Designing a minibinder against a DUF5675 protein

The target is a DUF5675 domain-containing protein from Bacteroidales, and the sequence may cover just one domain.

Target sequence: MELTLNRIVKDKAYTLGKLLVDGEEFCHTLEPRWRSPEARKVPGRTAIPAGRYPVVITLSPKFKQWLPLLLHVPNFEGIRIHAGNTVKDTKGCILVGENTEKGVLSDSRLWVDRLKQRIVDAKERGEGVWITVDN

Its site spans strands, loops and a helix, mixing hydrophobic side chains, charged groups and exposed backbone. We begin with a 73-residue minibinder.

Starting sequence: DLIEKIIKAMEAVKKGKKPEVEVPPEYGPISKLEFHKKNGRYSQILIRPDGRVYPEQELSESEFDAVLKVLKQ

Co-folded model of the target and the binder:
């Protein structure tokens, strides 16, 4: 299963994107502010670099849930896909939901559950899961 | 603590053991984990109470170590 994150709005406070599942539009995403590769990372306030990352389901001690985890993200650790409504709910993780206002996602828990089900179905078919993050 | 049991199991599979971890119901729907090593590659098998499995993709040692590092935080 191939996830694609297309970043569509690079605001000063947040990054809005679209998540595709196997090429089909799925939902919106929210991340911290995007910064150029030459800029210093601001810890907890910087979007992850573009790239293709393996995705595995692991237990999150913080959320006490089995959540997607991105592996080998340069200079970041513990990058997950999880629920949240605004950029204040992320320090680098990818939030998913429906974009209803500037910088705001709604129904985020619903969209996390839907994504997890798609990932579970793919793994039951014996497929690996990857995410490509595009600027 | 479940996280510590998972960490110990991941360390054990690197030493050639075949560990299993029981998962309490509050962390459902997963009831058990197995860790396998074959030809220098690693896999985690997530098992539901009904016996259905979610095989993870095979991971390189560096990918497996990346997961282990995240759990130790």
């Amino acid at each position: 299963m191939e996830l694609t994150l297309n970043r569509i709005v690079k605001d000063k406070a947040y990054t809005l994107g679209k998540l595709l599942v196997d090429g089909e539009e799925f939902c919106h995403t929210l991340e911290p502010r995007w910064r150029s590769p030459e800029a210093r990372k601001v810890p907890g306030r910087t979007a992850i670099p573009a790239g293709r990352y393996p995705v595995v389901i692991t237990l999150s001690p913080k959320f006490k849930q089995w959540l997607p985890l991105l592996l080998h993200v340069p200079n970041f650790e513990g990058i997950r896909i999880h629920a949240g409504n605004t950029v204040k709910d992320t320090k680098g993780c990818i939030l998913v939901g429906e974009n209803t206002e500037k910088g705001v996602l709604s129904d985020s828990r619903l969209w996390v559950d839907r994504l997890k089900q798609r990932i579970v179905d793919a793994k039951e078919r014996g497929e690996g899961v990857w995410i490509t993050v595009d600027n | 603590d479940l996280i510590e049991k998972i960490i110990k199991a991941m360390e054990a599979v690197k030493k050639g053991k075949k560990p299993e971890v029981e998962v309490p119901p509050e962390y459902g729907p997963i009831s058990k984990l197995e860790f396998h090593k074959k030809n220098g590659r690693y896999s985690q098998i997530l098992i539901r109470p009904d016996g259905r499995v979610y095989p993870e993709q095979e991971l390189s040692e560096s990918e497996f170590d990346a997961v282990l590092k995240v759990l130790k935080q």

All structures and binding effects here are computed, not measured. Each step mutates the best design so far, the template, and is compared with it.

Step 1. Q57N shortens the binder's loop residue Gln57, which touches the target's Gly128 and hydrogen-bonds to the Val129 backbone. For binding, the mutation is predicted to be strongly detrimental, and the template stays. No reliable pose emerges. In this template, the shorter amide may struggle to reach its partner.

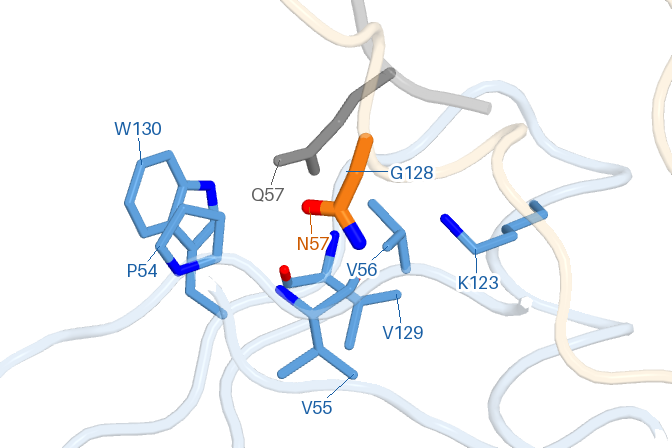
Q57N overlaid on the template's pose near target Gly128 and Val129, with the old side chain gray, the new one orange and target residues blue. Only one of the repeated predictions is pictured each time, with dashes for its possible hydrogen bonds; the text goes by what most predictions agree on, which may be fewer bonds.

Step 2. Y27F and L46F come together. The binder's loop residue Tyr27 lies against target Leu59 and Lys64, with a backbone hydrogen bond to Trp66, while its strand residue Leu46 rests on Trp66. Predicted engagement improves, and both mutations enter the template. The phenylalanines keep those contacts, although binder Glu56 loses its salt bridge to Lys123. Nonpolar rings plausibly suit this hydrophobic patch, but we cannot credit either alone.

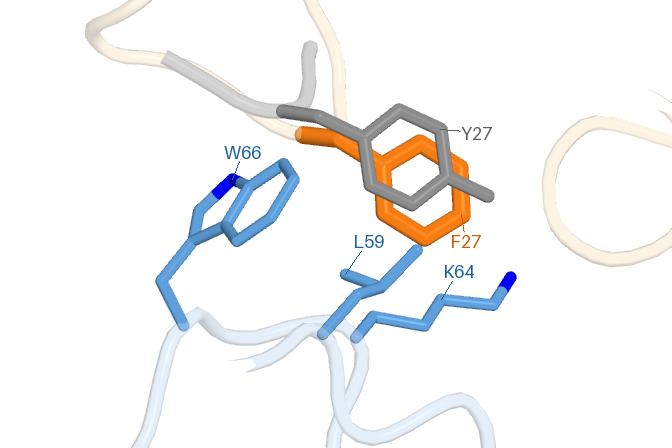
Y27F beside target Leu59, Lys64 and Trp66.

Step 3. I6K changes Ile6, which meets the target's Leu59 from the binder's first helix. Computationally, the variant binds far less favorably and is discarded. Lys6 only grazes Leu59, so the likely cost is trading hydrophobic packing for a charge that prefers water.

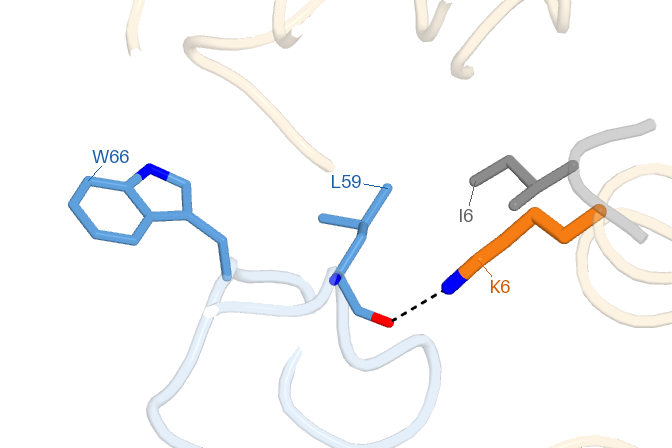
I6K with target Leu59 and Trp66.

Step 4. Y54I replaces the binder's strand residue Tyr54, which leans on Val120 in the target's helix. With this mutation the modelled complex strengthens, giving a new template. Ile54 contacts both Val120 and Glu124, and binder Glu56 regains a hydrogen bond to the Ile57 backbone. A compact, branched side chain favors strands and may fit this helix face better.

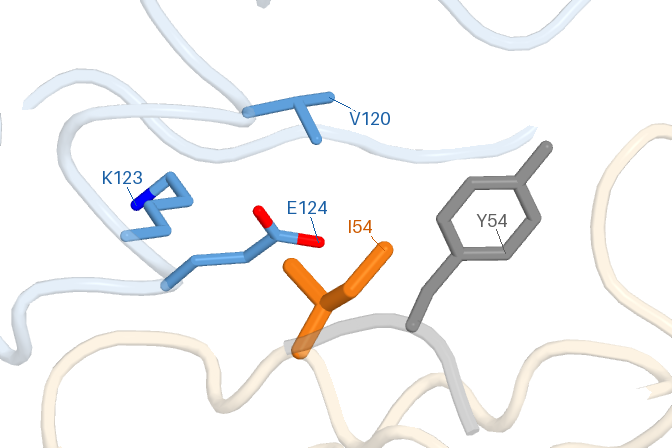
Y54I with target Val120, Lys123 and Glu124.

Step 5. P55K alters the binder's Pro55, which sits against target Lys123. The predicted grip loosens sharply, so proline stays. The variant has no dependable pose to inspect. Losing proline's rigidity could disturb the neighboring contacts, and the new lysine could repel Lys123.

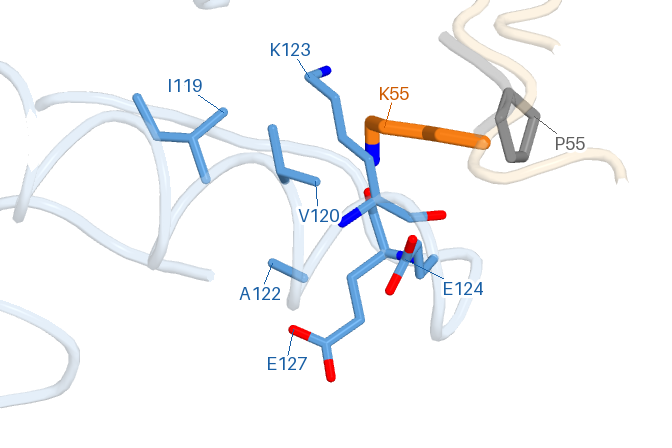
P55K overlaid on the template's pose near target Val120, Lys123 and Glu124.

Step 6. Q73L changes the binder's last residue, Gln73, which hydrogen-bonds to target Glu77. The binder ends up binding far worse in the prediction, and we keep the template. No pose is trustworthy, but leucine cannot donate a side-chain hydrogen bond, which may explain the loss.

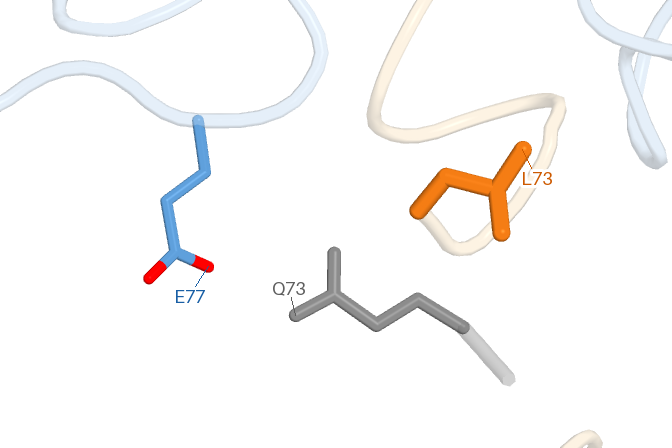
Q73L overlaid on the template's pose beside target Glu77.

Step 7. I3V and R48L are paired. The binder's helix residue Ile3 touches target Leu59 and Pro61, and its strand residue Arg48 forms a salt bridge with Glu124. The pair is predicted to be highly detrimental and is dropped. Without a credible pose, we cannot separate reduced packing from lost charge.

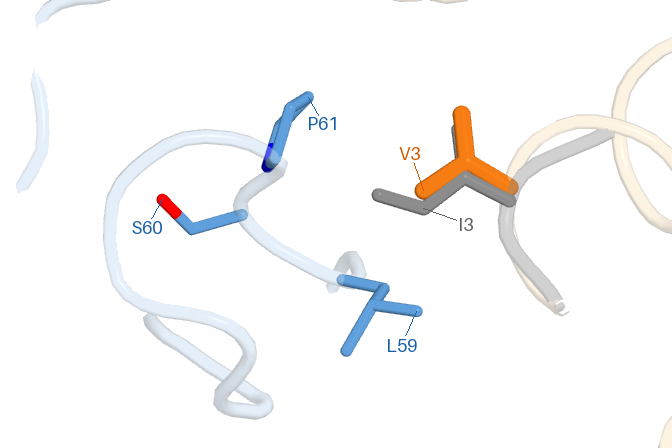
I3V overlaid on the template's pose near target Leu59 and Pro61.

Step 8. R48I changes only the binder's Arg48, the salt-bridge partner of target Glu124. Computed engagement falls steeply, so arginine remains. Ile48 makes no lasting target contact. A short hydrophobic group seems poorly suited to this acidic neighborhood, which may also apply to the leucine in step 7.

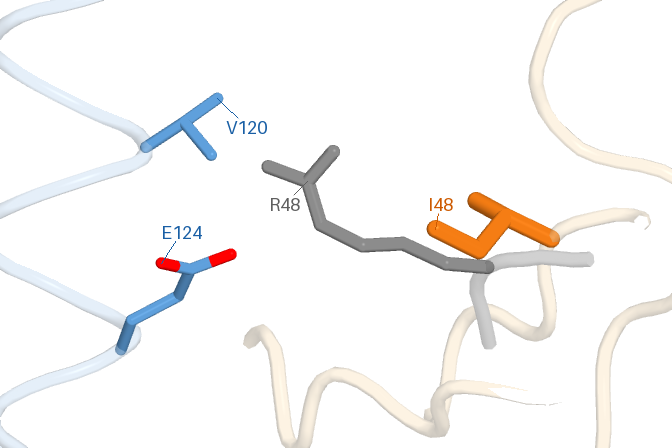
R48I with target Val120 and Glu124.

Step 9. G28T and V67L alter the binder's Gly28, a loop residue grazing target Trp66, and Val67, which contacts Thr58 from the second helix. Computationally, this variant compares unfavorably, and the template stands. Both new residues keep the old contacts, but binder Ile6 leaves Leu59 and binder Glu63 leaves Leu71. Added bulk at either position may shift the fit.

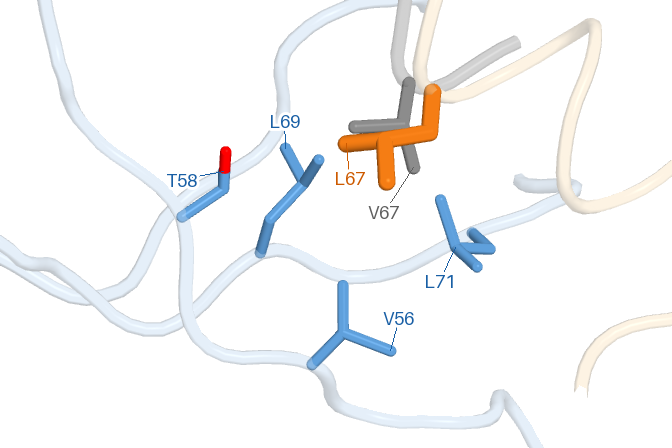
V67L among target Val56, Thr58, Leu69 and Leu71.

Step 10. E56Q neutralizes the binder's loop residue Glu56, which here touches target Val56, hydrogen-bonds to the Ile57 backbone and forms a salt bridge with Lys123. The modelled complex holds about as before, and the mutation is not adopted. Gln56 keeps the backbone bond and hydrogen-bonds to Lys123, suggesting that polar reach matters more than charge.

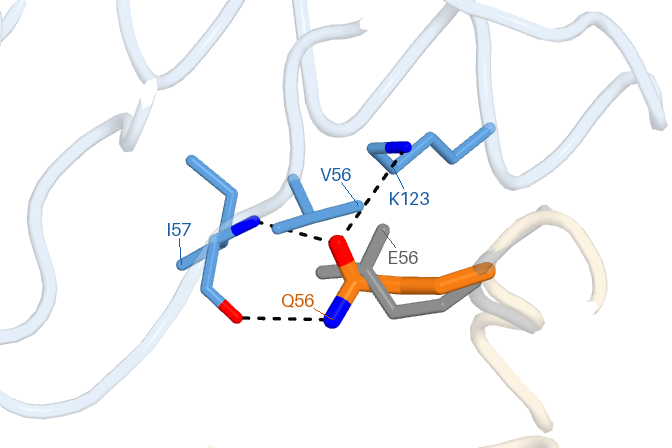
E56Q with target Val56, Ile57 and Lys123.

Step 11. F46Q and Q57A change the binder's Phe46, resting on target Ile57 and Trp66, and Gln57, touching Val56 and Gly128 and bonded to the Val129 backbone. The predicted grip becomes much looser, and neither is kept. Gln46 gains a hydrogen bond to the Ile57 backbone but gives up the packing, while Ala57 hardly reaches the target. Either loss could be responsible.

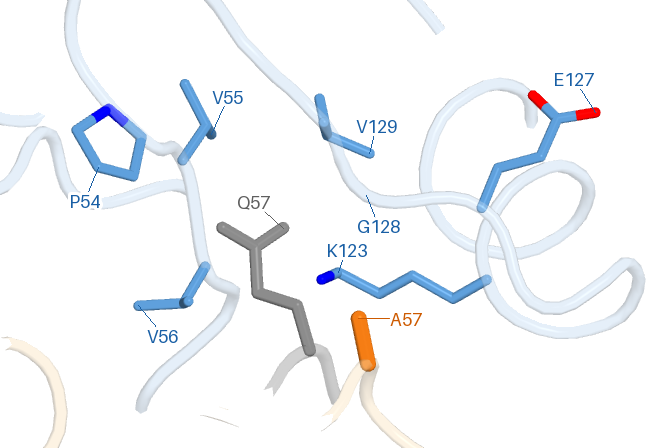
Q57A near target Lys123, Gly128 and Val129.

Step 12. V53K replaces the binder's strand residue Val53, which only brushes target Glu124. The binder ends up with better predicted binding and becomes the template. Lys53 also just brushes Glu124, so the contacts do not explain the gain. Longer-range attraction to the acid is one possibility.

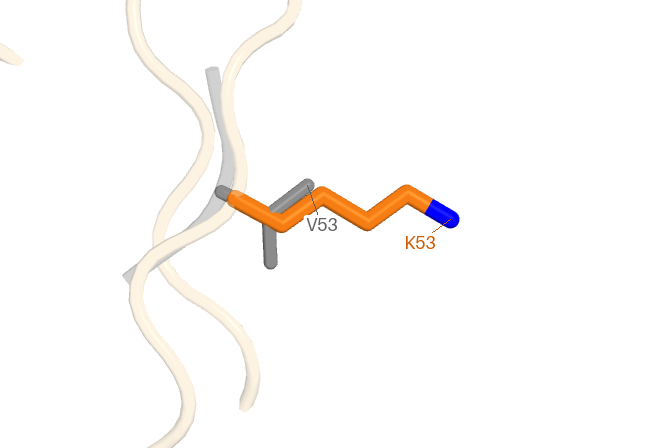
V53K, with no target residue close enough to draw.

Step 13. I3E and L71F change the binder's Ile3, on target Leu59 and Pro61, and the binder's Leu71, which skims target Thr58, Leu59 and Pro61. Together they are predicted to be severely detrimental and are set aside. Phe71 settles on Thr58 and Pro61, but Glu3 loses Leu59, and binder Arg52 and Gln73 lose their bonds to Glu124 and Glu77. A charge beside Leu59 may be costly, or the ring may crowd the interface.

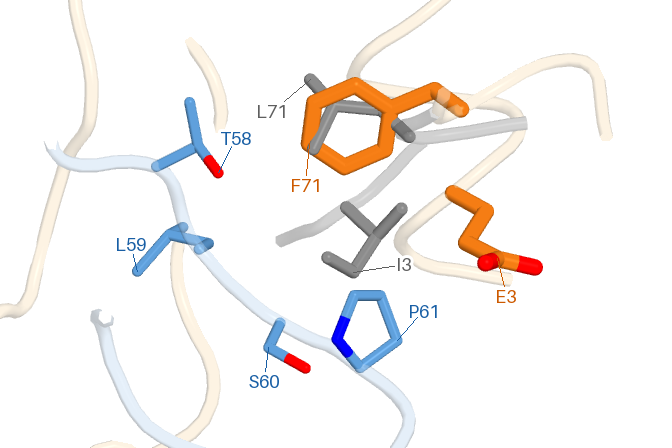
I3E and L71F with target Thr58, Leu59 and Pro61.

Step 14. Q57N returns on the current template, where binder Gln57 touches target Val56 and Gly128 and hydrogen-bonds to Lys123 and the Val129 backbone. Predicted engagement is comparable, and glutamine stays. Asn57 loses Gly128 but keeps both hydrogen bonds. The contrast with step 1 suggests that the intervening mutations let a shorter amide serve.

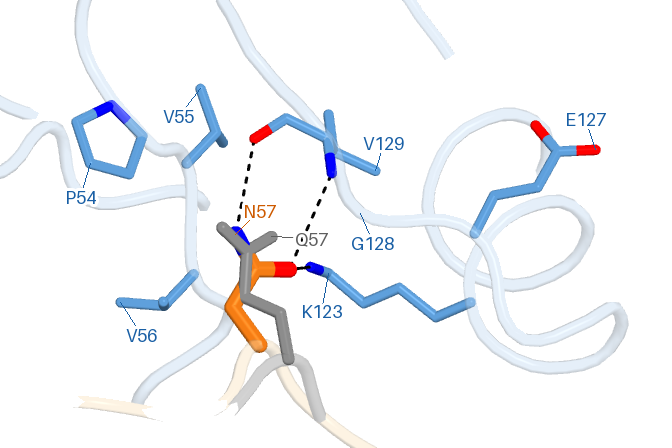
Q57N with target Val56, Lys123, Gly128 and Val129.

Step 15. F27M replaces the binder's Phe27, which lies against target Leu59 and Lys64 and bonds through its backbone to Trp66. Computationally, the variant binds less favorably and is not retained. Met27 preserves the backbone bond but loses both packing contacts. A flat ring probably fills this space better than a flexible chain.

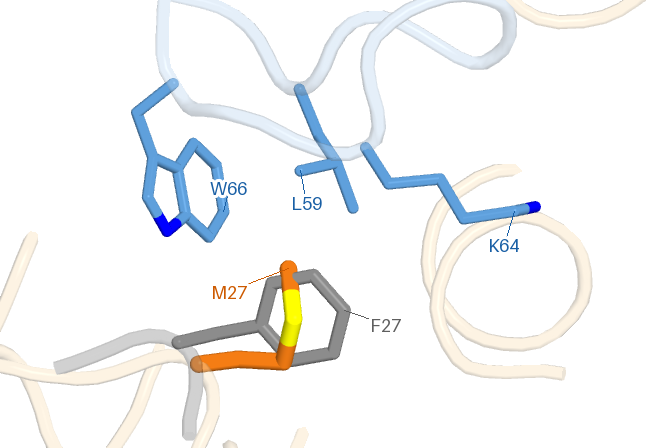
F27M beside target Leu59, Lys64 and Trp66.

Step 16. I30T and A66E change the binder's Ile30, in a loop, and Ala66, in the second helix, neither of which steadily touches the target. With both, the modelled complex strengthens, and they join the template. Thr30 still makes no steady contact, whereas Glu66 lies against target Leu71 and hydrogen-bonds to the His72 backbone. That added reach is a plausible cause, though it is not tested alone. Binder Arg48 loses its salt bridge to Glu124, so that bridge alone may not explain step 8.

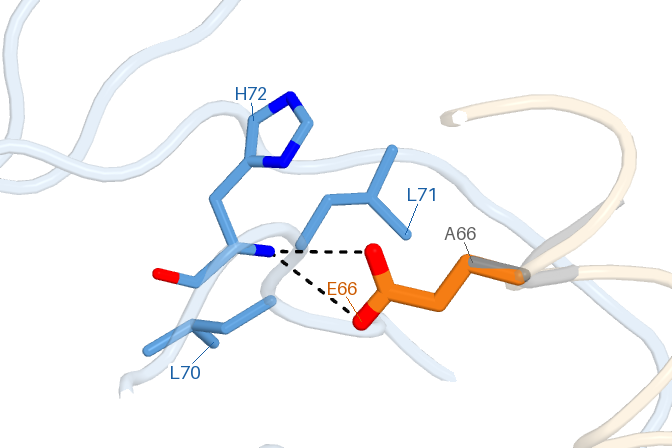
A66E with target Leu70, Leu71 and His72.

The best design overall carries Y27F, I30T, L46F, V53K, Y54I and A66E. It has a confidently modelled interface and is predicted to bind far better than the start.

Final sequence: DLIEKIIKAMEAVKKGKKPEVEVPPEFGPTSKLEFHKKNGRYSQIFIRPDGRKIPEQELSESEFDEVLKVLKQ

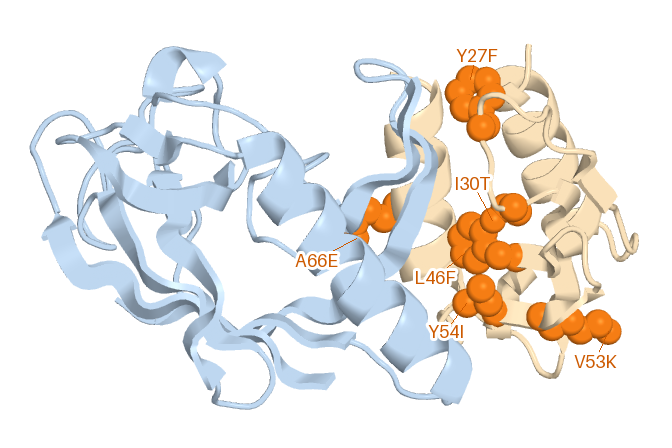
The final complex, with the target pale blue, the binder pale orange and side chains that differ from the start as orange spheres.

What does this target want? The predictions favor hydrophobic cover for its Leu59, Pro61 and Trp66, supplied by the binder's Leu2, Ile3, Ile6, Leu33 and aromatic rings at 27 and 46. Against the target's helix, they favor a branched hydrophobic residue at binder position 54, proline at 55, and basic residues at 48, 52 and 53 near Glu124.

They also favor polar partners for exposed backbone. In the later templates, glutamate or glutamine serves at binder position 56, and glutamine or asparagine at 57, bonding to target Ile57, Val129 and Lys123. Along the binder's second helix and tail, Glu63 and Glu66 meet target Leu71 and His72, Val67 and Val70 add packing, and Lys69 and Gln73 pair with Glu77.

The predictions argue against charges beside target Leu59, methionine at binder position 27, lysine at 55, and aliphatic replacements at 48 or 73. Treat shortening position 57 with caution, since its computed effect depends on the template.